# A helical minibinder against a fish galectin

The starting design is a 66-residue minibinder that lays its first and third helices across a β-sheet of the target, a galectin from Clupeocephala.

Target sequence: MSVANAKHTVLNPVVPYTGPIPGGLHPGEIIIIQGSVPPDADSFTVNLRSSGTENVALHLNPRIKSGMFIRNSYLGGAWGQEERELPFFPFSSGEYFEVLILCQPHQFKLAVNGSHLFEFRHRVQDLSSIDQLEIMGDLELADVKLW

Starting design: MKKKLSKKEIRILYGLIELFFSPYRDDEELFESLREEVIEAAENGATKSEIIELLKEKEEELEAAQ

The predicted pose of the binder on its target:
């Protein structure tokens, strides 16, 4: 595997965004999403999913107006258990943000604007099958990077 | 030859430290040391992959010391 880890960079991507995670996810890989929340935003979604299926291994749904950050999976045609625990809500209407998602052997870790927020234990064990990043809803994207 | 890092780049590097070392979040001396080390490496031209490897190696050292 290459010592240089810049797999994919998309400048000024359009929402809704769909792009590959080349080779799927592996422990140690990081997804970086830079964007902004427009005024009067309701919610947005970031999905890590398996192309060619309806499976979403990690569904991230910040709900700006309610201050909730929902995490879940959609596997085999069904939503799993919602996870909502959050130390603070990191997004604000009209503000820039940076989301970092680290893939570890047993969990995802997520940070926003330099602060760690939560972990999400893997419900899909075949990490390489998670090969598509999907971003939609009330946000503007500046950059999407895969390390 | 040192390169100048943008504010956005610095925030991303700090976020990486937070992600790798969240179990140690109460160790402020560790975090300050990690920030200095990562910033110095980036200023000296370390690639993103090299910075990630540096963080992984440090994490492994701390876990082995547990």
């Amino acid at each position: 595997m290459s010592v240089a880890n810049a797999k994919h960079t998309v400048l000024n991507p359009v929402v809704p965004y769909t792009g590959p995670i080349p080779g799927g996810l592996h422990p140690g890989e990081i997804i970086i999403i830079q964007g902004s929340v427009p005024p009067d935003a309701d919610s947005f979604t970031v999905n890590l999913r398996s192309s060619g299926t309806e499976n979403v291994a990690l569904h991230l749904n910040p709900r700006i107006k309610s201050g909730m950050f929902i995490r879940n999976s959609y596997l085999g045609g069904a939503w799993g258990q919602e996870e909502r625990e959050l130390p603070f809500f990191p997004f604000s209407s009209g503000e820039y943000f940076e989301v970092l998602i680290l893939c570890q052997p047993h969990q995802f870790k997520l940070a926003v604007n330099g602060s760690h927020l939560f972990e999400f234990r893997h419900r899909v064990q075949d990490l390489s099958s998670i090969d598509q990043l999907e971003i939609m809803g009330d946000l503007e994207l500046a950059d999407v990077k895969l390390w | 030859m040192k390169k100048k890092l943008s504010k956005k780049e610095i925030r991303i590097l700090y976020g990486l430290i937070e992600l790798f070392f969240s179990p140690y979040r109460d160790d402020e001396e560790l975090f300050e040391s990690l920030r200095e080390e990562v910033i110095e490496a980036a200023e000296n031209g370390a690639t993103k992959s090299e910075i990630i490897e540096l963080l992984k190696e440090k994490e492994e050292e701390l876990e082995a010391a547990q």

On helix 1, Leu16, Leu19 and Phe20 cover a nonpolar patch around the target's Leu100 and Leu102, while Arg11 forms a salt bridge with its Glu98. Helix 3 reaches the target's Ile30 and Trp147. All structures and outcomes here are predictions from a structural model, plausible but never measured. Each mutant is built from and compared with the reference, the best design so far.

## L16F and S49G

Binder Leu16 touches the target's Leu100 and Trp147, and Ser49, on helix 3, touches its Asn5. The takeaway is that predicted binding improves, and this mutant becomes the reference.

Phe16 spans the target's Ile30, Ile32 and Leu100, while Gly49 only grazes Ala4 and Trp147. Binder Glu18, Phe20 and Lys56 gain contacts with target His116, Ile30 and Gly28, respectively. The helices may sit more snugly, though neither edit can be credited alone.

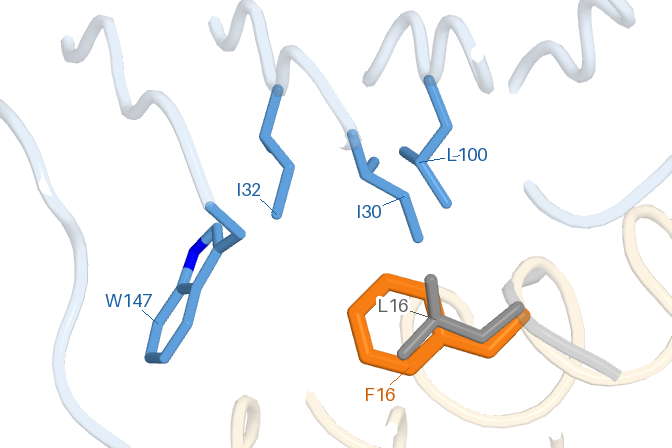
L16F near target Ile30, Ile32, Leu100 and Trp147, with the old side chain gray, the new one orange and target residues blue. Only one of the repeated predictions is pictured each time, with dashes for its possible hydrogen bonds; the text follows the consensus of the predictions, so the two can differ.

## F20M and S22A

Phe20 lies against the target's Ile30 and Leu102, and Ser22, in the loop after helix 1, hydrogen-bonds to its Lys109 and touches His116. With both edits in place, the binder is predicted to fall far below the reference.

No reliable pose emerges. Losing the flat ring, the hydroxyl or both could be responsible.

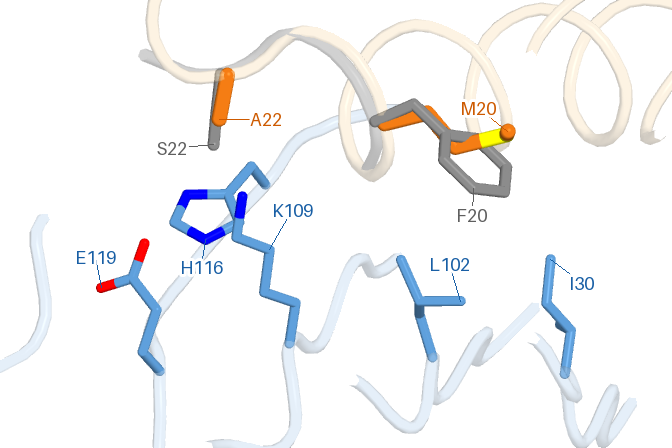
F20M and S22A near target Ile30, Leu102, Lys109 and His116.

## R11N and S22N

Arg11 pairs with the target's Glu98 and touches Asn113, while Ser22 bonds to its Lys109. This mutant is predicted to lower affinity.

Asn11 only brushes the target's Glu98 and Gly114, and Asn22 keeps the His116 contact without the hydrogen bond. Both replacements are polar, but they seem to lack the charge or geometry these partners need.

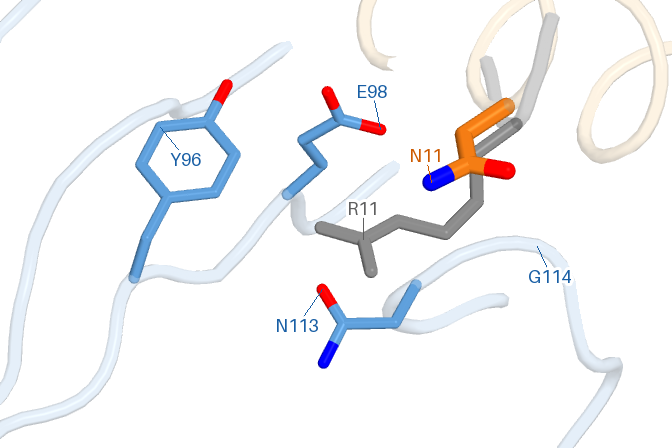
R11N near target Tyr96, Glu98, Asn113 and Gly114.

## K8I and G49Y

Lys8, early in helix 1, rests on the target's Tyr96, and Gly49 skims its Ala4 and Trp147. Here, predicted binding deteriorates sharply.

The binder cannot be placed with confidence. Tyrosine may crowd a spot where glycine just fits, but K8I could also be the cause.

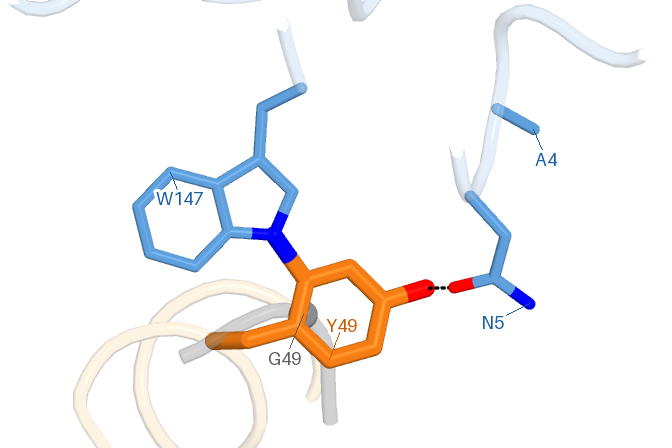
G49Y near target Ala4, Asn5 and Trp147.

## I52F and K56A

On helix 3, Ile52 contacts the target's Ile30 and Trp147, and Lys56 hydrogen-bonds to the backbone of its Gly28. With these edits, the binder greatly underperforms the reference in the prediction.

Its position becomes uncertain. The ring may be too bulky, and alanine cannot make lysine's side-chain bond.

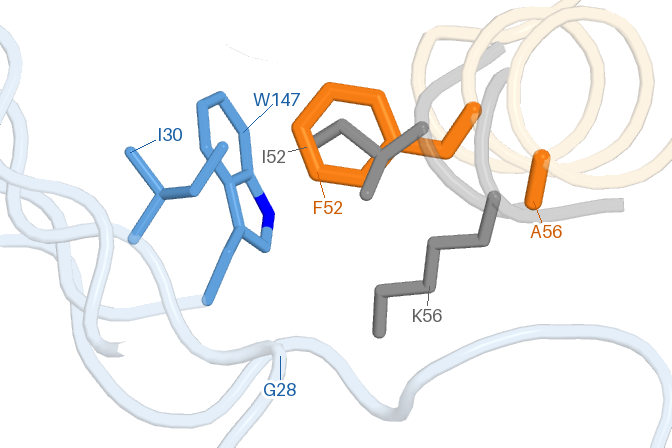
I52F and K56A near target Gly28, Ile30 and Trp147.

## F16L and S22V

Phe16 covers the target's Ile30, Ile32 and Leu100, and Ser22 bonds to its Lys109. The pair is expected to weaken binding.

Leu16 touches the target's Ile30 and Trp147, and Val22, lacking a hydroxyl, keeps only His116. Binder Glu18 also loses its contact and Lys56 its hydrogen bond, so the cost may be spread across the interface.

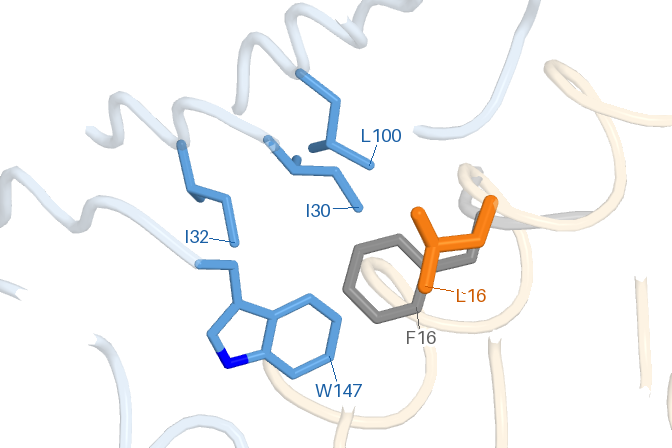
F16L near target Ile30, Ile32, Leu100 and Trp147.

## G15H

Gly15, in the middle of helix 1, lightly touches the target's Leu100, Ala111 and Gly114. The takeaway for G15H is a steep drop in predicted binding.

No dependable binding mode remains. The helix probably passes too close to the sheet here to admit a histidine ring.

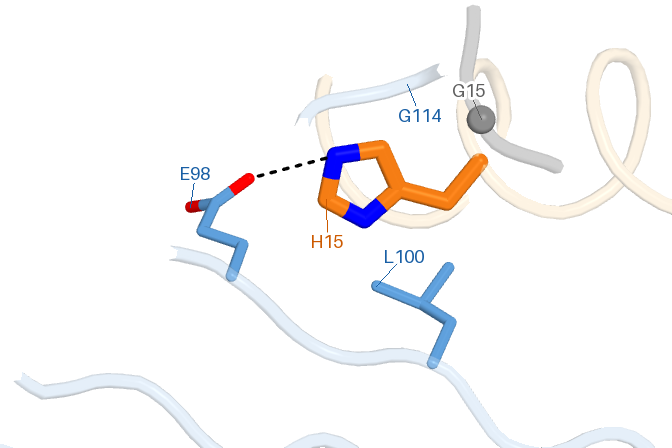
G15H near target Glu98, Leu100 and Gly114.

## R11M

Arg11 makes the salt bridge to the target's Glu98 and lies against Asn113. With R11M in place, the binder is computed to underperform the reference.

Met11 touches the target's Asn113 and Gly114 but cannot pair with Glu98. A long, uncharged side chain apparently does only part of arginine's job.

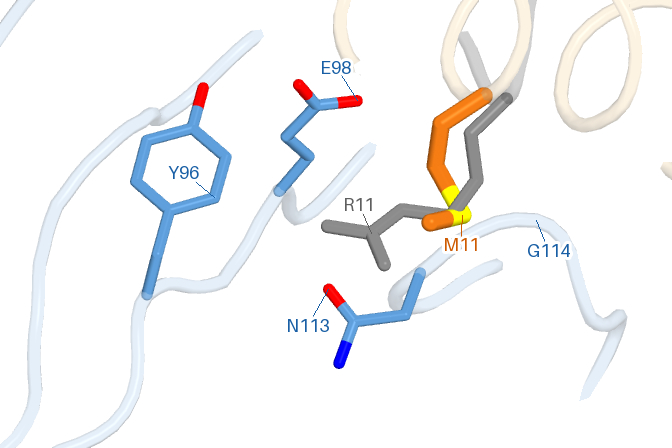
R11M near target Tyr96, Glu98, Asn113 and Gly114.

## F20W and E59D

Phe20 sits on the target's Ile30 and Leu102, whereas Glu59, on helix 3, has no lasting target contact. This mutant is predicted to lower affinity greatly.

The model finds no convincing placement. An oversized tryptophan is the likelier cause, although aspartate could also weaken helix 3.

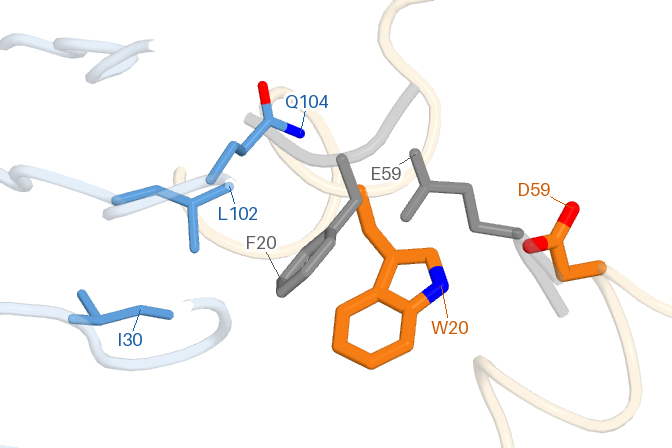
F20W and E59D, with target Ile30, Leu102 and Gln104.

## K8R and F16Y

Lys8 leans on the target's Tyr96, and Phe16 on its Ile30, Ile32 and Leu100. For this pair, modelled binding deteriorates.

The pose shifts. Arg8 hydrogen-bonds to the target's Asn113, and Tyr16 bonds to Glu98, keeping Leu100 but leaving both isoleucines. Binder Lys48 takes over the Glu98 salt bridge from Arg11. The new polar bonds seem to draw the binder away from a better fit.

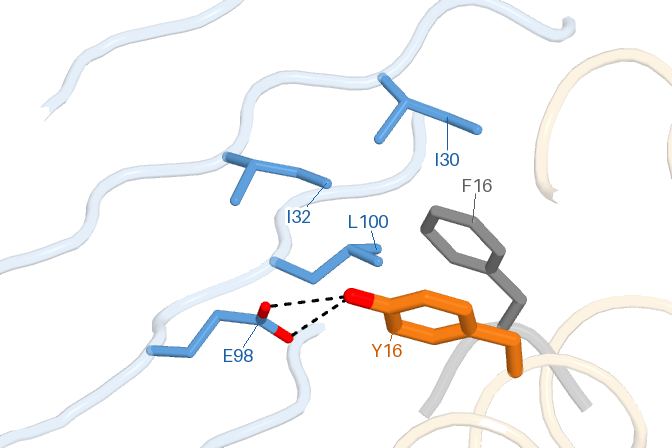
F16Y near target Ile30, Ile32, Glu98 and Leu100.

## L19M and F20V

Leu19 nestles among the target's Leu100, Leu102, Lys109, Leu110 and Ala111, with a backbone hydrogen bond to Lys109. Phe20 covers its Ile30 and Leu102. With both edits, the binder is predicted to trail the reference.

Met19 keeps the backbone bond but trades the target's Leu102 for His116, and Val20 hardly reaches Leu102. Binder Arg11 loses its salt bridge, and Phe16 and Glu18 also lose contacts. Uncovering Leu102 may loosen the whole helix.

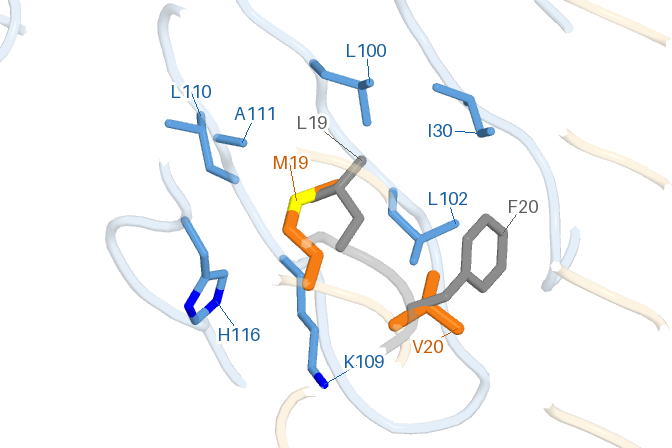
L19M and F20V near target Ile30, Leu100, Leu102, Lys109 and His116.

## E18Y

Glu18, on helix 1, lies against the target's His116. E18Y is expected to weaken binding severely.

The mutant has no trustworthy pose. This edge of the interface may suit a flexible acid better than a bulky ring.

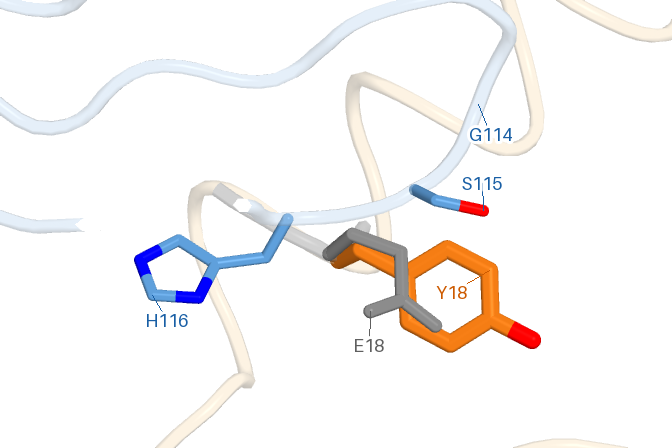
E18Y near target Gly114, Ser115 and His116.

## K8A and K56S

Lys8 touches the target's Tyr96, and Lys56 bonds to the backbone of its Gly28. The takeaway is that predicted binding deteriorates greatly.

The binder's placement is unresolved. Both short replacements probably fail to reach their partners, though their effects cannot be separated.

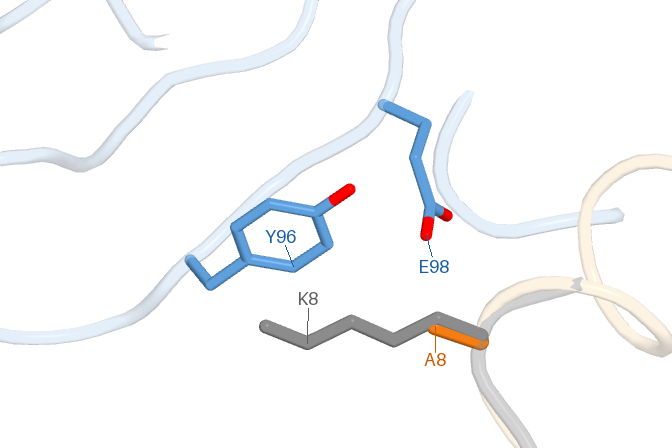
K8A near target Tyr96 and Glu98, with the mutant laid onto the reference's pose.

## F16L and P23F

Phe16 contacts the target's Ile30, Ile32 and Leu100, and Pro23, in the loop, grazes its Lys109. With these edits, the binder underperforms the reference in the model.

Leu16 retains only the target's Leu100, Phe23 finds no steady partner, and binder Lys56 loses its hydrogen bond. Removing proline may relax the loop while adding nothing to the interface.

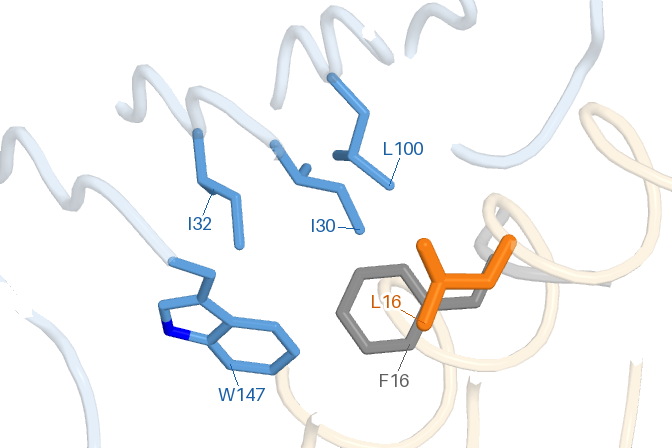
F16L near target Ile30, Ile32, Leu100 and Trp147.

## R11K

Arg11 engages the target's Glu98 and Asn113, and lysine keeps its positive charge. R11K is predicted to lower affinity drastically.

No well-defined complex results. Arginine's reach and broad guanidinium group may matter beyond charge, but the contacts do not explain why lysine fares worse than methionine.

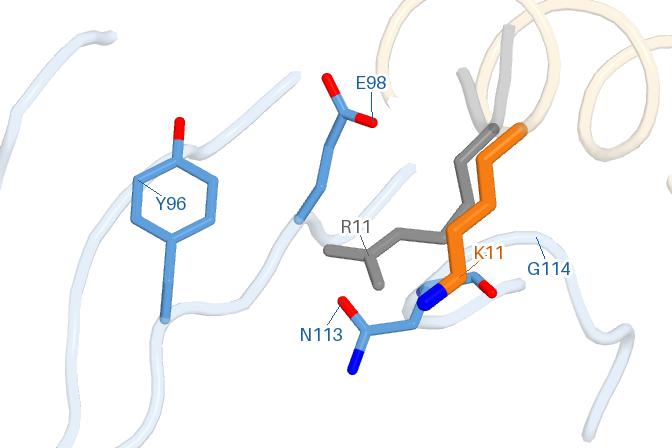
R11K near target Tyr96, Glu98, Asn113 and Gly114.

## K48I

Lys48, on helix 3, rests against the target's Trp147. Here, predicted binding improves, and K48I joins the reference.

Ile48 touches the same tryptophan, and a nonpolar side chain probably suits that ring better. It also removes a positive charge that lay near the target's Lys145 in the starting design.

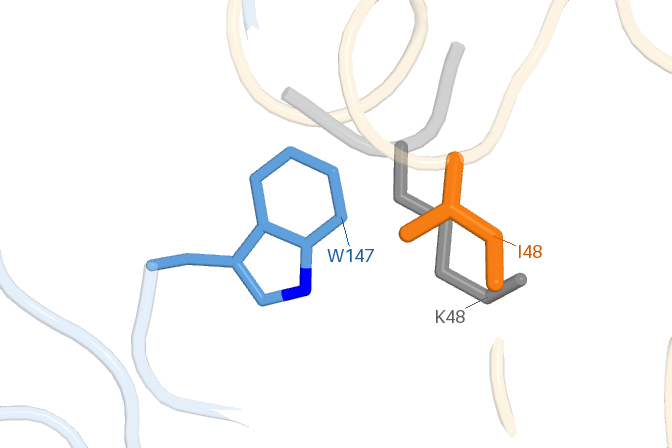
K48I beside target Trp147.

## F16L and F21L

Phe16 touches the target's Ile30, Ile32 and Leu100, while Phe21, at the end of helix 1, has no steady target contact. With both edits, the binder is predicted to outperform the reference, and both are kept.

Leu16 touches only the target's Leu100, Leu21 stays off the target, and binder Arg11 fits more closely against Glu98. These contacts do little to explain the gain. F16L also appears in two poorer mutants, so F21L or the Ile48 background may make the difference.

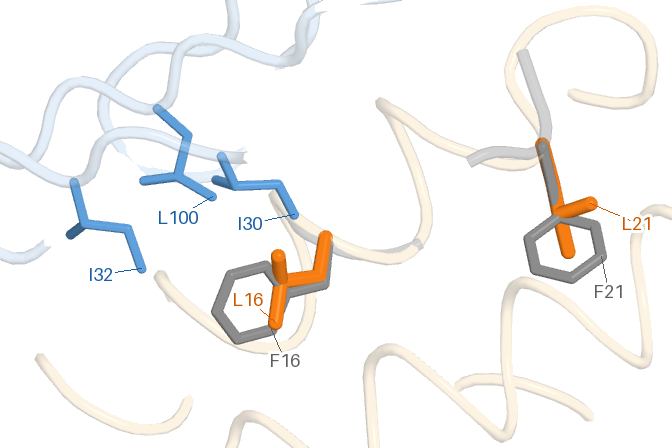
F16L and F21L, with target Ile30, Ile32 and Leu100.

## The resulting design

The last mutant is the best overall, with a confidently modelled interface and far better predicted binding than the start. It carries F21L, K48I and S49G, with position 16 back to leucine.

Final design: MKKKLSKKEIRILYGLIELFLSPYRDDEELFESLREEVIEAAENGATIGEIIELLKEKEEELEAAQ

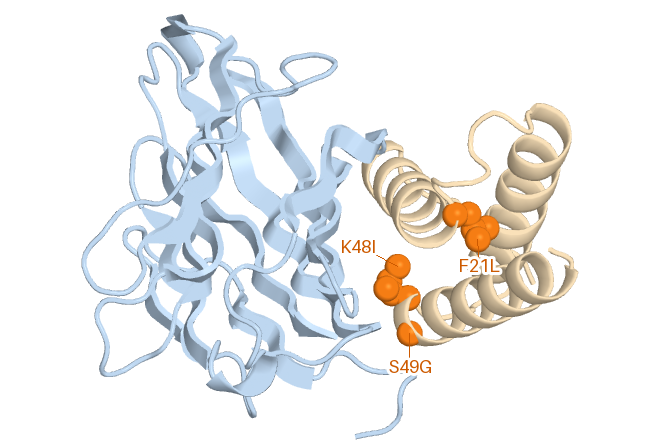
The final complex, with the target pale blue, the binder pale orange and side chains that differ from the start as orange spheres.

## What this target wants

The predictions favor a nonpolar core on the sheet. Binder Leu19 and Phe20 cover the area around target Leu102, leucine or phenylalanine at position 16 covers Leu100, and Ile48 and Ile52 meet Trp147.

Around that core, they favor arginine at binder position 11 for the target's Glu98, Ser22 for its Lys109, Glu18 beside His116 and Lys8 against Tyr96. In the final model, binder Arg25 also hydrogen-bonds to target His116.

They disfavor bulky rings at binder positions 15 and 18, and asparagine, methionine or even lysine at 11. Paired edits also argue, less directly, against resizing Phe20, enlarging Gly49 or Ile52, removing the Ser22 hydroxyl, putting tyrosine at 16 and shortening Lys8 or Lys56.